Mutations at the interface between a nanobody and archaeal PilT

The target is the archaeal twitching motility protein PilT, or possibly one domain of it: MVMRKMKVVADTNFLLMPFQFKINLDAELRRLFGKYEVYVPSAVLEELENIGATDAKAALKLASRYRVVKCPECMEADECVLWVAKSIGGAVMTNDKVLREWARREGLAVVYMRGKSHLVCDGVQ

The starting binder is a nanobody of 115 residues: QVQLQESGGGLVQAGGSLRLSCAASGSIVSSYPITWYRQAPGKQREWVATMFVTGRTQYASSVEGRFTLSRDNAKNTVYLQMNSLKPEDTAVYYCNLEDVFNSYWGQGTQVTVSS

In silico complex, binder last:
Amino acid sequence: MVMRKMKVVADTNFLLMPFQFKINLDAELRRLFGKYEVYVPSAVLEELENIGATDAKAALKLASRYRVVKCPECMEADECVLWVAKSIGGAVMTNDKVLREWARREGLAVVYMRGKSHLVCDGVQ
Amino acid sequence: QVQLQESGGGLVQAGGSLRLSCAASGSIVSSYPITWYRQAPGKQREWVATMFVTGRTQYASSVEGRFTLSRDNAKNTVYLQMNSLKPEDTAVYYCNLEDVFNSYWGQGTQVTVSS
């Protein structure tokens, strides 16, 4: 049995989460998937830059460890998350209920926080 | 693979209307942005309008208020309704679909607006 590396695409609220709650993002992703790669759309980085708060600056530093994918011009962050995830066959990492529902409608797995304490994945396979 | 086919072009008098269609192979118009571009003779290709996955639309300022995007997911087709056409709208119109790795284009449909 060959295990593929799980590709995951982070939105803005997901990258803020580790600094708002007691969650180690990399430990949780390793627990859920073993091997994984995190992708961050450039529009998500732009959103974090525009927030400018302490948590957003910390999230930007965290994101610097991940792969950045450039979004087409004028594409909003949530649209680009879906676009990247669909293109690479990856899961969407978001705590936004609307984006989560849209991703599931598109057949994409989603990763989100439950109980302010851990991550869950829905729609694998 | 993705294949795109435009249709609906033609000759129309200024002030008239046309509806262009971009039909895609497979069930993909709800999964990727679909963009219309146009190219007039001797000019660079210009962006016209984009339908995003979420249903949000965006238009070039030169066509906003006159052109309207819509989609029919069952037919895997995006439409560009063009109203109040002007001679400067004369061009070959192309639809485009991109993912992170590839760009797919139709062959184009000619729109000619006579004065």
């Amino acid at each position: 049995m060959v295990m593929r590396k799980m590709k995951v695409v982070a939105d803005t609220n997901f990258l803020l989460m580790p600094f708002q709650f007691k969650i180690n993002l990399d430990a949780e992703l390793r627990r859920l998937f073993g091997k994984y790669e995190v992708y961050v759309p450039s529009a998500v980085l732009e959103e974090l830059e525009n927030i400018g708060a302490t948590d957003a600056k910390a999230a930007l530093k965290l994101a610097s460890r991940y792969r950045v994918v450039k979004c087409p011009e004028c594409m909003e962050a949530d649209e680009c998350v879906l676009w990247v995830a669909k293109s690479i066959g990856g899961a969407v990492m978001t705590n936004d209920k609307v984006l989560r529902e849209w991703a599931r409608r598109e057949g994409l797995a989603v990763v989100y926080m439950r109980g302010k304490s851990h991550l869950v994945c829905d729609g694998v396979q | 693979q993705v294949q795109l086919q435009e249709s609906g072009g033609g000759l129309v008098q200024a002030g008239g209307s046309l509806r262009l269609s971009c039909a895609a192979s497979g069930s993909i118009v709800s999964s990727y942005p679909i963009t219309w571009y146009r190219q007039a003779p001797g000019k660079q290709r210009e962006w016209v309008a984009t339908m995003f996955v979420t249903g949000r639309t965006q238009y070039a300022s030169s066509v906003e208020g006159r052109f309207t995007l819509s989609r029919d997911n069952a037919k895997n087709t995006v439409y560009l309704q063009m109203n109040s056409l002007k001679p400067e709208d004369t061009a070959v119109y192309y639809c485009n679909l991109e993912d992170v790795f590839n760009s797919y284009w139709g062959q184009g449909t000619q729109v000619t607006v006579s004065s």

The site is mostly helical. It includes the target's Glu79, Leu82, Trp83, Val84, Lys86, Ser87 and Ile88, with Trp102 and Glu106 nearby, Val69 on a strand, and a loop running from Pro72 to Glu76. At the outset, the binder's CDR1 lies against Trp83 and Lys86, CDR2 meets the loop and Glu79, and CDR3 covers Val69, Trp83, Val84, Ser87 and Ile88. Numbering is sequential along each chain and follows no antibody scheme.

All structures and effects on binding described here are computed by a model, not measured. Each candidate is made from the working design, the best so far, and compared with it. Mutated residues always belong to the binder.

The first candidate carries Tyr32→Leu/Arg56→Tyr, and computed binding goes down sharply. Tyr32 in CDR1 had rested against the target's Lys86, while Arg56 in CDR2 formed salt bridges with Glu76 and Glu79 and a hydrogen bond to the backbone of Cys74. The model cannot place the mutant reliably. Removing a positive charge from an acidic patch is a plausible cause, although the two mutations are not separated here.

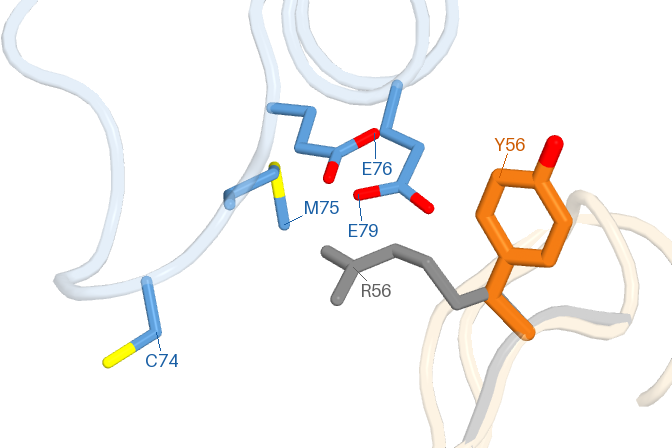
Arg56→Tyr, laid onto the earlier design's pose near Cys74, Glu76 and Glu79, with the old side chain gray, the new one orange and target residues blue. Each close-up shows one of several predicted models, with close polar atoms joined by dashes; the text follows the consensus of the predictions, so the two can differ.

With Val53→Ile in CDR2, predicted binding is stronger. Valine only grazes the target's Leu82, Trp102 and Glu106, whereas isoleucine, one carbon larger, packs against Leu82. The added carbon probably fills a small hydrophobic gap while preserving the branched shape. This candidate becomes the working design.

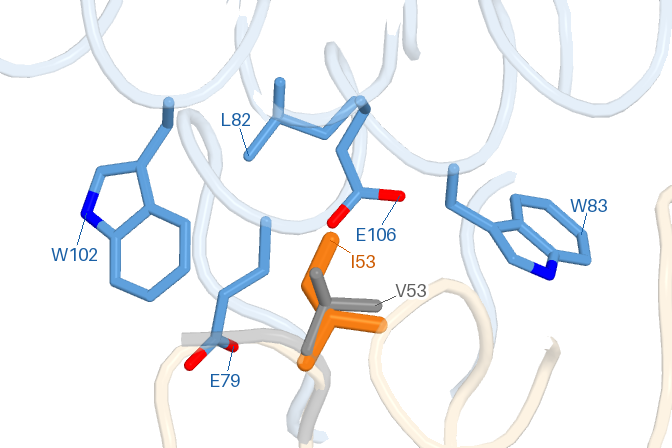
Val53→Ile beside the target's Leu82, Trp102 and Glu106.

Gln58→Met/Val100→Phe is expected to be a much weaker binder, and its pose is uncertain. Gln58 in CDR2 had touched the target's Cys74. Val100 in CDR3 had nestled among Val69, Trp83, Val84 and Ser87, its backbone hydrogen-bonded to Ser87. A phenyl ring may be too large for so enclosed a position, though the methionine could also contribute.

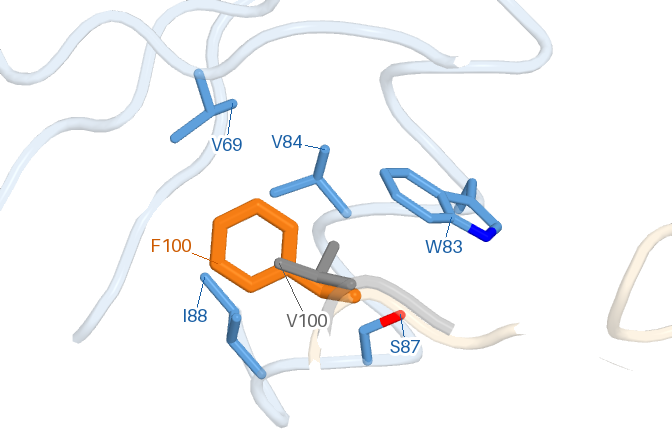
Val100→Phe among the target's Val69, Trp83, Val84, Ser87 and Ile88.

For Thr54→Val/Asp99→Tyr, computed binding also falls a long way, with no dependable structure. Valine resembles threonine in shape but lacks the hydroxyl with which this CDR2 residue bonded to the target's Glu79. In CDR3, tyrosine puts a large ring where Asp99 only brushed Trp83 and Ser87. Either change could be responsible.

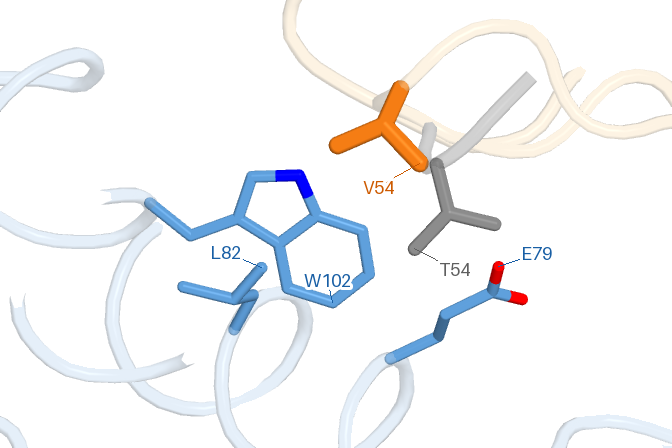
Thr54→Val near the target's Glu79, Leu82 and Trp102.

Phe52→Met/Phe101→Leu is expected to hurt considerably. Phe52 in CDR2 had lain against the target's Met75 and Glu79, and Phe101 in CDR3 against Ile88. The replacements remain hydrophobic, yet the model finds no convincing arrangement, which suggests that the breadth or rigidity of a ring matters in at least one of these places.

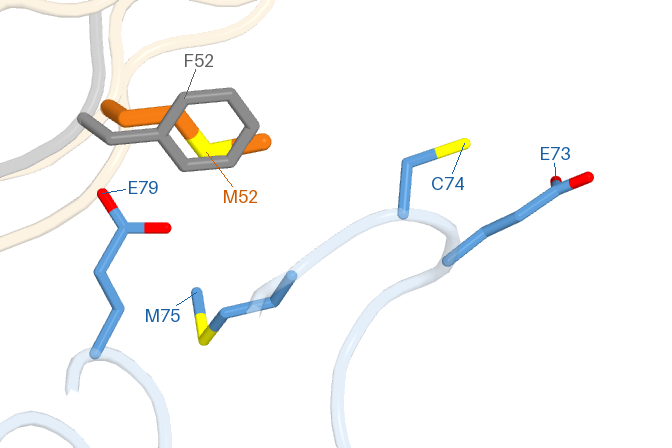
Phe52→Met near the target's Cys74, Met75 and Glu79.

Predicted binding is weaker with Phe52→Ser/Thr54→Ser, and again the pose is unresolved. Serine at 54 retains a hydroxyl that could reach the target's Glu79, but serine at 52 gives up the entire ring that covered Met75. The lost ring is therefore the likelier cause.

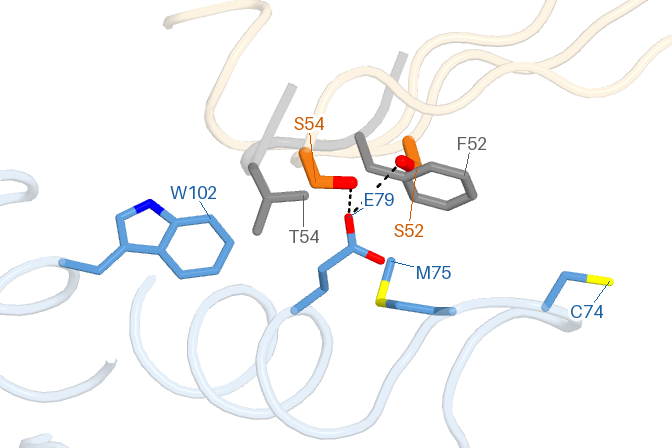
Phe52→Ser/Thr54→Ser with the target's Met75, Glu79 and Trp102.

Phe52→Tyr/Glu98→Ser makes computed binding go up. Tyr52 packs against the target's Met75 and Glu79 as phenylalanine did, and Ser98 in CDR3 preserves the backbone hydrogen bond to Trp83. Elsewhere, Ile53 gains contact with Glu106 and Asp99 with Ser87, while Thr54 loses its hold on Glu79. Shedding a negative charge may help at this rather acidic site, but the contacts do not show which mutation is responsible. Both pass into the working design.

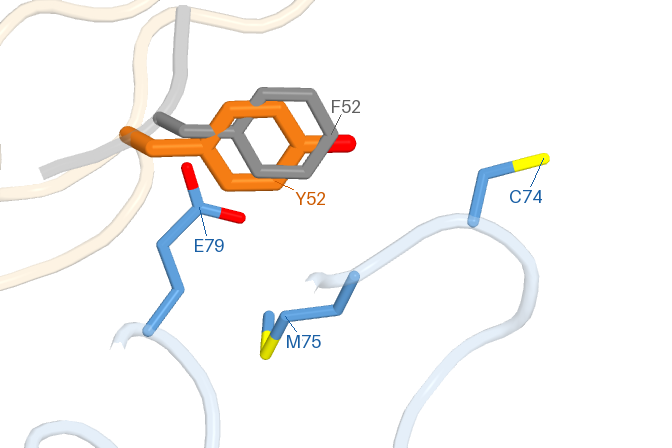
Phe52→Tyr beside the target's Cys74, Met75 and Glu79.

The candidate with Pro33→Trp/Asp99→Ile is expected to be a far weaker binder. Pro33 in CDR1 had sat against the target's Trp83, and Asp99 against Ser87. No trustworthy pose emerges, so one can only infer that tryptophan crowds its position, that isoleucine disturbs CDR3, or both.

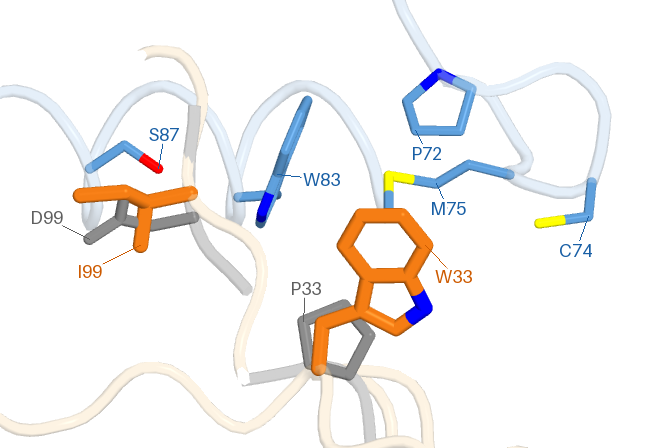
Pro33→Trp/Asp99→Ile near the target's Pro72, Met75, Trp83 and Ser87.

Pro33→Ile/Arg56→Lys leaves predicted binding about the same. Ile33 reaches the target's Met75 as well as Trp83. Lys56 pairs with Glu76, in place of arginine's salt bridge to Glu79 and hydrogen bond to Cys74. Ile53 picks up Trp83 and Thr54 recovers Glu79, but Ser31 lets go of Glu106, Tyr32 of Lys86 and Asp99 of Ser87. Gains and losses appear to cancel, and the mutations are not kept.

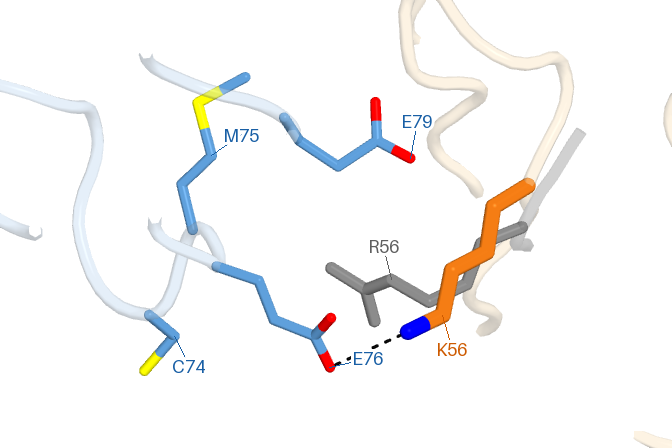
Arg56→Lys near the target's Cys74, Glu76 and Glu79.

With Arg56→Tyr alone, computed binding goes down steeply. Tyrosine scarcely reaches the target's Glu79, and arginine's salt bridge, backbone hydrogen bond and packing against Glu76 all disappear. New hydrogen bonds from Thr54 to Glu79 and from Gln58 to the Cys74 backbone do not compensate. This isolated mutation supports a need for positive charge here, and it could account for the first candidate's result.

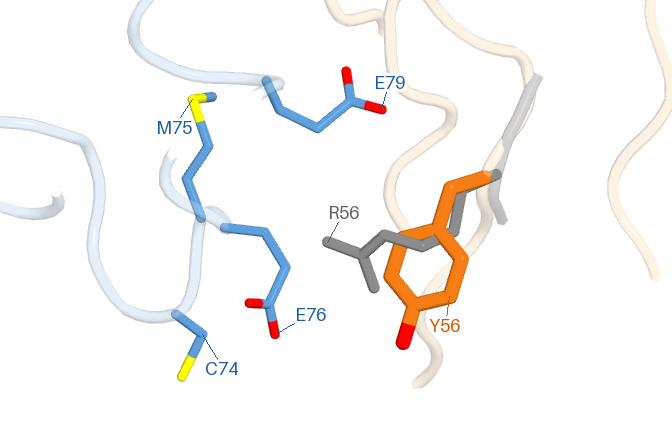
Arg56→Tyr near the target's Cys74, Glu76 and Glu79.

Tyr32→Ser is expected to make little difference. The packing against the target's Lys86 is lost, and serine finds no lasting partner. Meanwhile Thr54 regains Glu79, and Arg56 exchanges its bond to Cys74 for a salt bridge with Asp78. The ring at 32 thus seems dispensable, but the working design stays as it is.

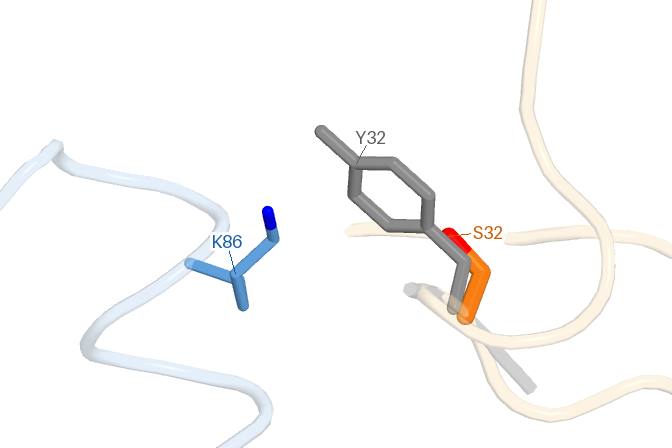
Tyr32→Ser beside the target's Lys86.

For Tyr32→Arg/Thr54→Val, predicted binding is much weaker and the binder cannot be positioned with confidence. Arginine brings a positive charge toward the target's Lys86, which may repel it. Valine removes the hydroxyl from a residue that now rests on Trp102. Both candidates containing Val54 have fared badly, though each had a second mutation.

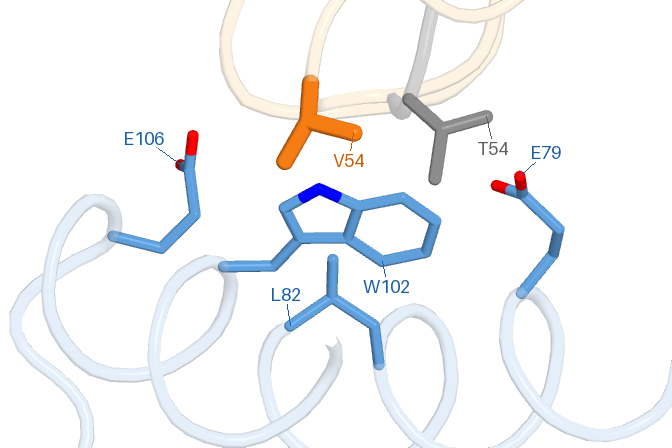
Thr54→Val near the target's Glu79, Leu82, Trp102 and Glu106.

Thr54→Ile, made singly, sends computed binding far down. Isoleucine keeps the contact with the target's Trp102 and adds packing against Glu79, while Arg56 shifts from Cys74 to Asp78. The contacts alone do not explain so large a drop, since Thr54 has no hydrogen bond to Glu79 in this working design. A reasonable inference is that a purely nonpolar side chain is unfavorable against that carboxylate.

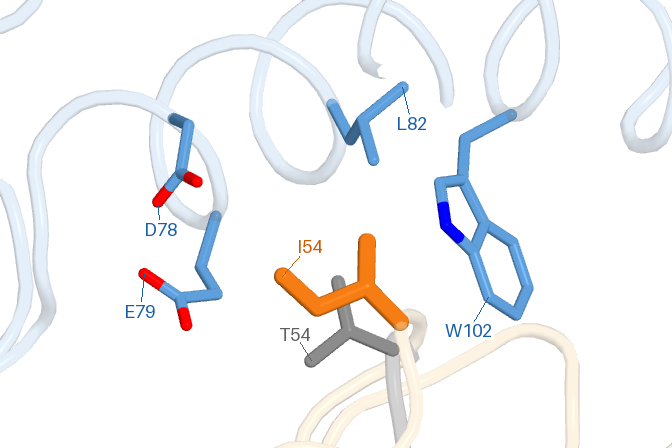
Thr54→Ile among the target's Asp78, Glu79, Leu82 and Trp102.

Pro33→Leu/Arg56→Lys is expected to be a stronger binder. Leu33 extends from the target's Trp83 to Met75 and Pro72, and Lys56 forms a salt bridge with Glu76. Ile53 gains Trp83 and Thr54 bonds to Glu79 again, while Ser31 loses Glu106 and Tyr32 loses Lys86. The earlier Ile33 candidate differs only at position 33, so leucine has the advantage over isoleucine, perhaps because it branches farther from the backbone and fits this hydrophobic patch better. The working design takes both mutations.

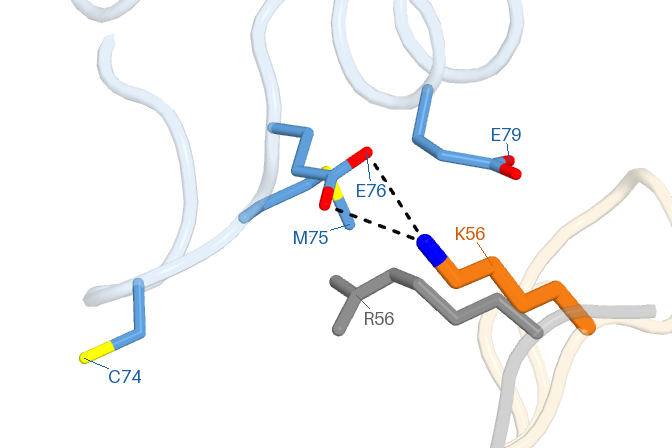
Arg56→Lys beside the target's Cys74, Met75, Glu76 and Glu79.

Ile53→Met/Thr54→His is expected to hurt a great deal, and it yields no reliable pose. Ile53 had been packing against the target's Trp83, Lys86 and Glu106, and Thr54 lay on Trp102 while bonding to Glu79. A longer, flexible chain next to an imidazole ring may be more than this closely fitted part of CDR2 can accommodate.

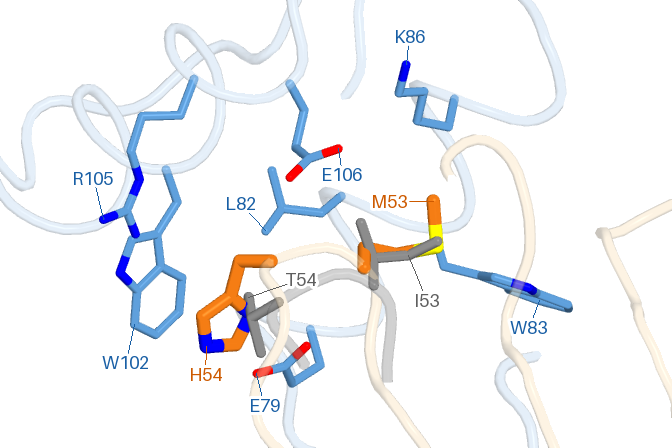
Ile53→Met/Thr54→His among the target's Glu79, Leu82, Trp83, Lys86, Trp102 and Glu106.

With Ser31→Asn/Thr54→Ser, computed binding goes up. In CDR1, Asn31 hydrogen-bonds to the target's Lys86, which serine had hardly reached. Ser54 keeps the hydrogen bond to Glu79 and the contact with Trp102 despite lacking threonine's methyl group. The binder's framework residue Arg71 also gains a salt bridge with Glu106, although Leu33 leaves Pro72. The new polar contacts probably contribute, but neither mutation can be credited alone. Both are carried forward.

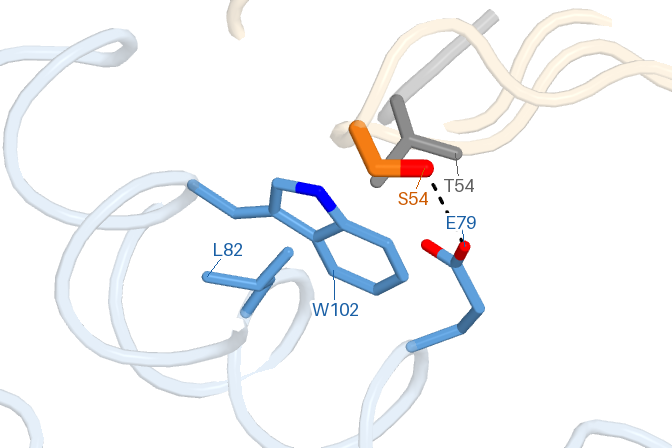
Thr54→Ser near the target's Glu79, Leu82 and Trp102.

Predicted binding is essentially unchanged by Lys56→Arg/Gln58→Lys. Arg56 trades lysine's salt bridge with the target's Glu76 for bridges with Asp78 and Glu79, and also packs on Trp102, while Ser54 adds a backbone hydrogen bond to Glu79. Lys58 only skims Cys74 and Glu76, where glutamine had no steady contact. The acidic patch seems to accept either basic residue at 56, and the working design is retained.

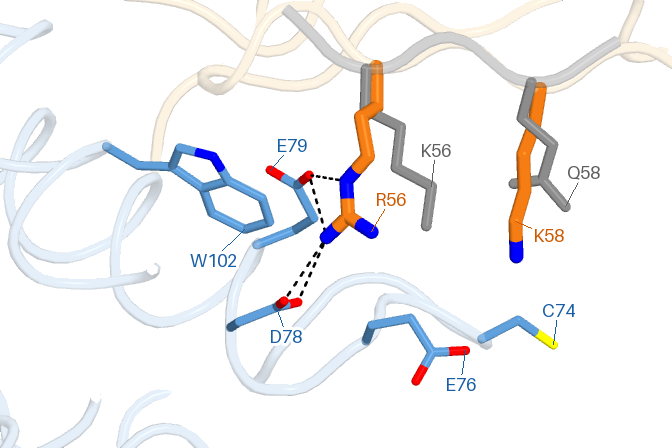
Lys56→Arg/Gln58→Lys near the target's Cys74, Glu76, Asp78, Glu79 and Trp102.

Asn31→Asp/Ile53→Lys is expected to be a much weaker binder, with its placement left in doubt. Aspartate could in principle pair with the target's Lys86, as asparagine did through a hydrogen bond. Lysine, however, puts a charge where Ile53 fitted among Leu82, Trp83, Lys86 and Glu106. Burying that charge is the more plausible cause, though it is not tested separately.

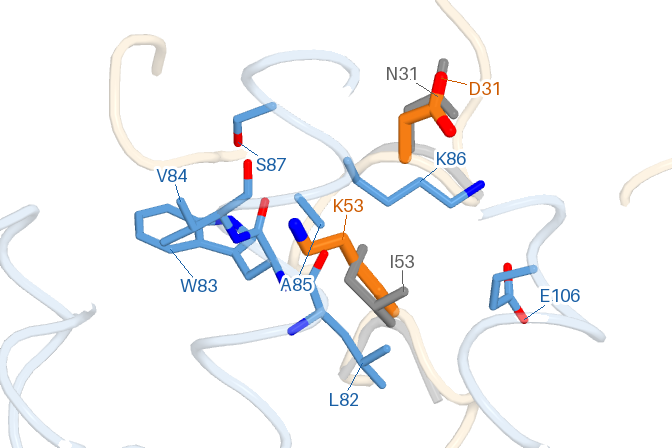
Asn31→Asp/Ile53→Lys, laid onto the earlier design's pose near the target's Leu82, Trp83, Lys86 and Glu106.

The best design overall carries Ser31→Asn/Pro33→Leu/Phe52→Tyr/Val53→Ile/Thr54→Ser/Arg56→Lys/Glu98→Ser. Its predicted binding is much stronger than that of the starting nanobody, and its interface is modelled with confidence. Its sequence is: QVQLQESGGGLVQAGGSLRLSCAASGSIVSNYLITWYRQAPGKQREWVATMYISGKTQYASSVEGRFTLSRDNAKNTVYLQMNSLKPEDTAVYYCNLSDVFNSYWGQGTQVTVSS

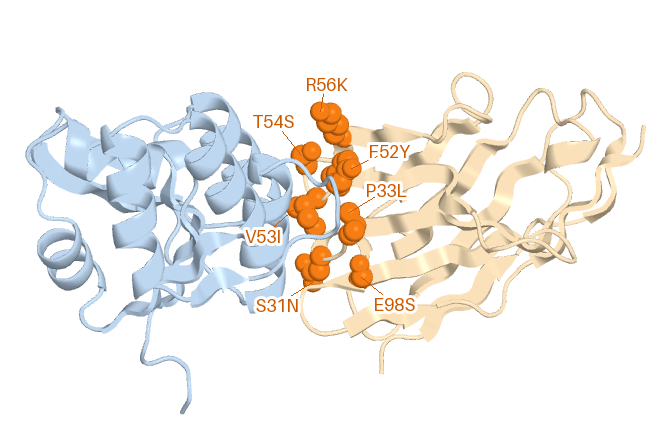
The final complex, with the target pale blue, the binder pale orange and the side chains that differ from the start as orange spheres.

Against this target, the predictions favor medium-sized hydrophobic side chains arranged around the target's Trp83. In the binder, these are leucine at 33, reaching Met75, isoleucine at 53, reaching Leu82, and valine at 100, among Val69, Val84 and Ser87. Aromatic rings at 52 and 101 cover Met75 and Ile88 respectively, and the CDR3 backbone at 98 and 100 bonds to Trp83 and Ser87. The evidence for keeping Val100 and the two rings comes only from paired mutations.

Around this core, the predictions favor matched polar groups: a small hydroxyl-bearing residue at 54 for the target's Glu79, and lysine or arginine at 56 for the acidic patch of Glu76, Asp78 and Glu79. Asn31 facing Lys86 and Arg71 facing Glu106 complete the modelled interface, while positions 32 and 58 appear to contribute little. The clearest things to avoid are a bulky nonpolar residue at 54 and an uncharged ring in place of the positive charge at 56. With less certainty, the predictions also disfavor large rings at 33 and 100, bulky hydrophobic residues at 99, arginine at 32 and a charge at 53.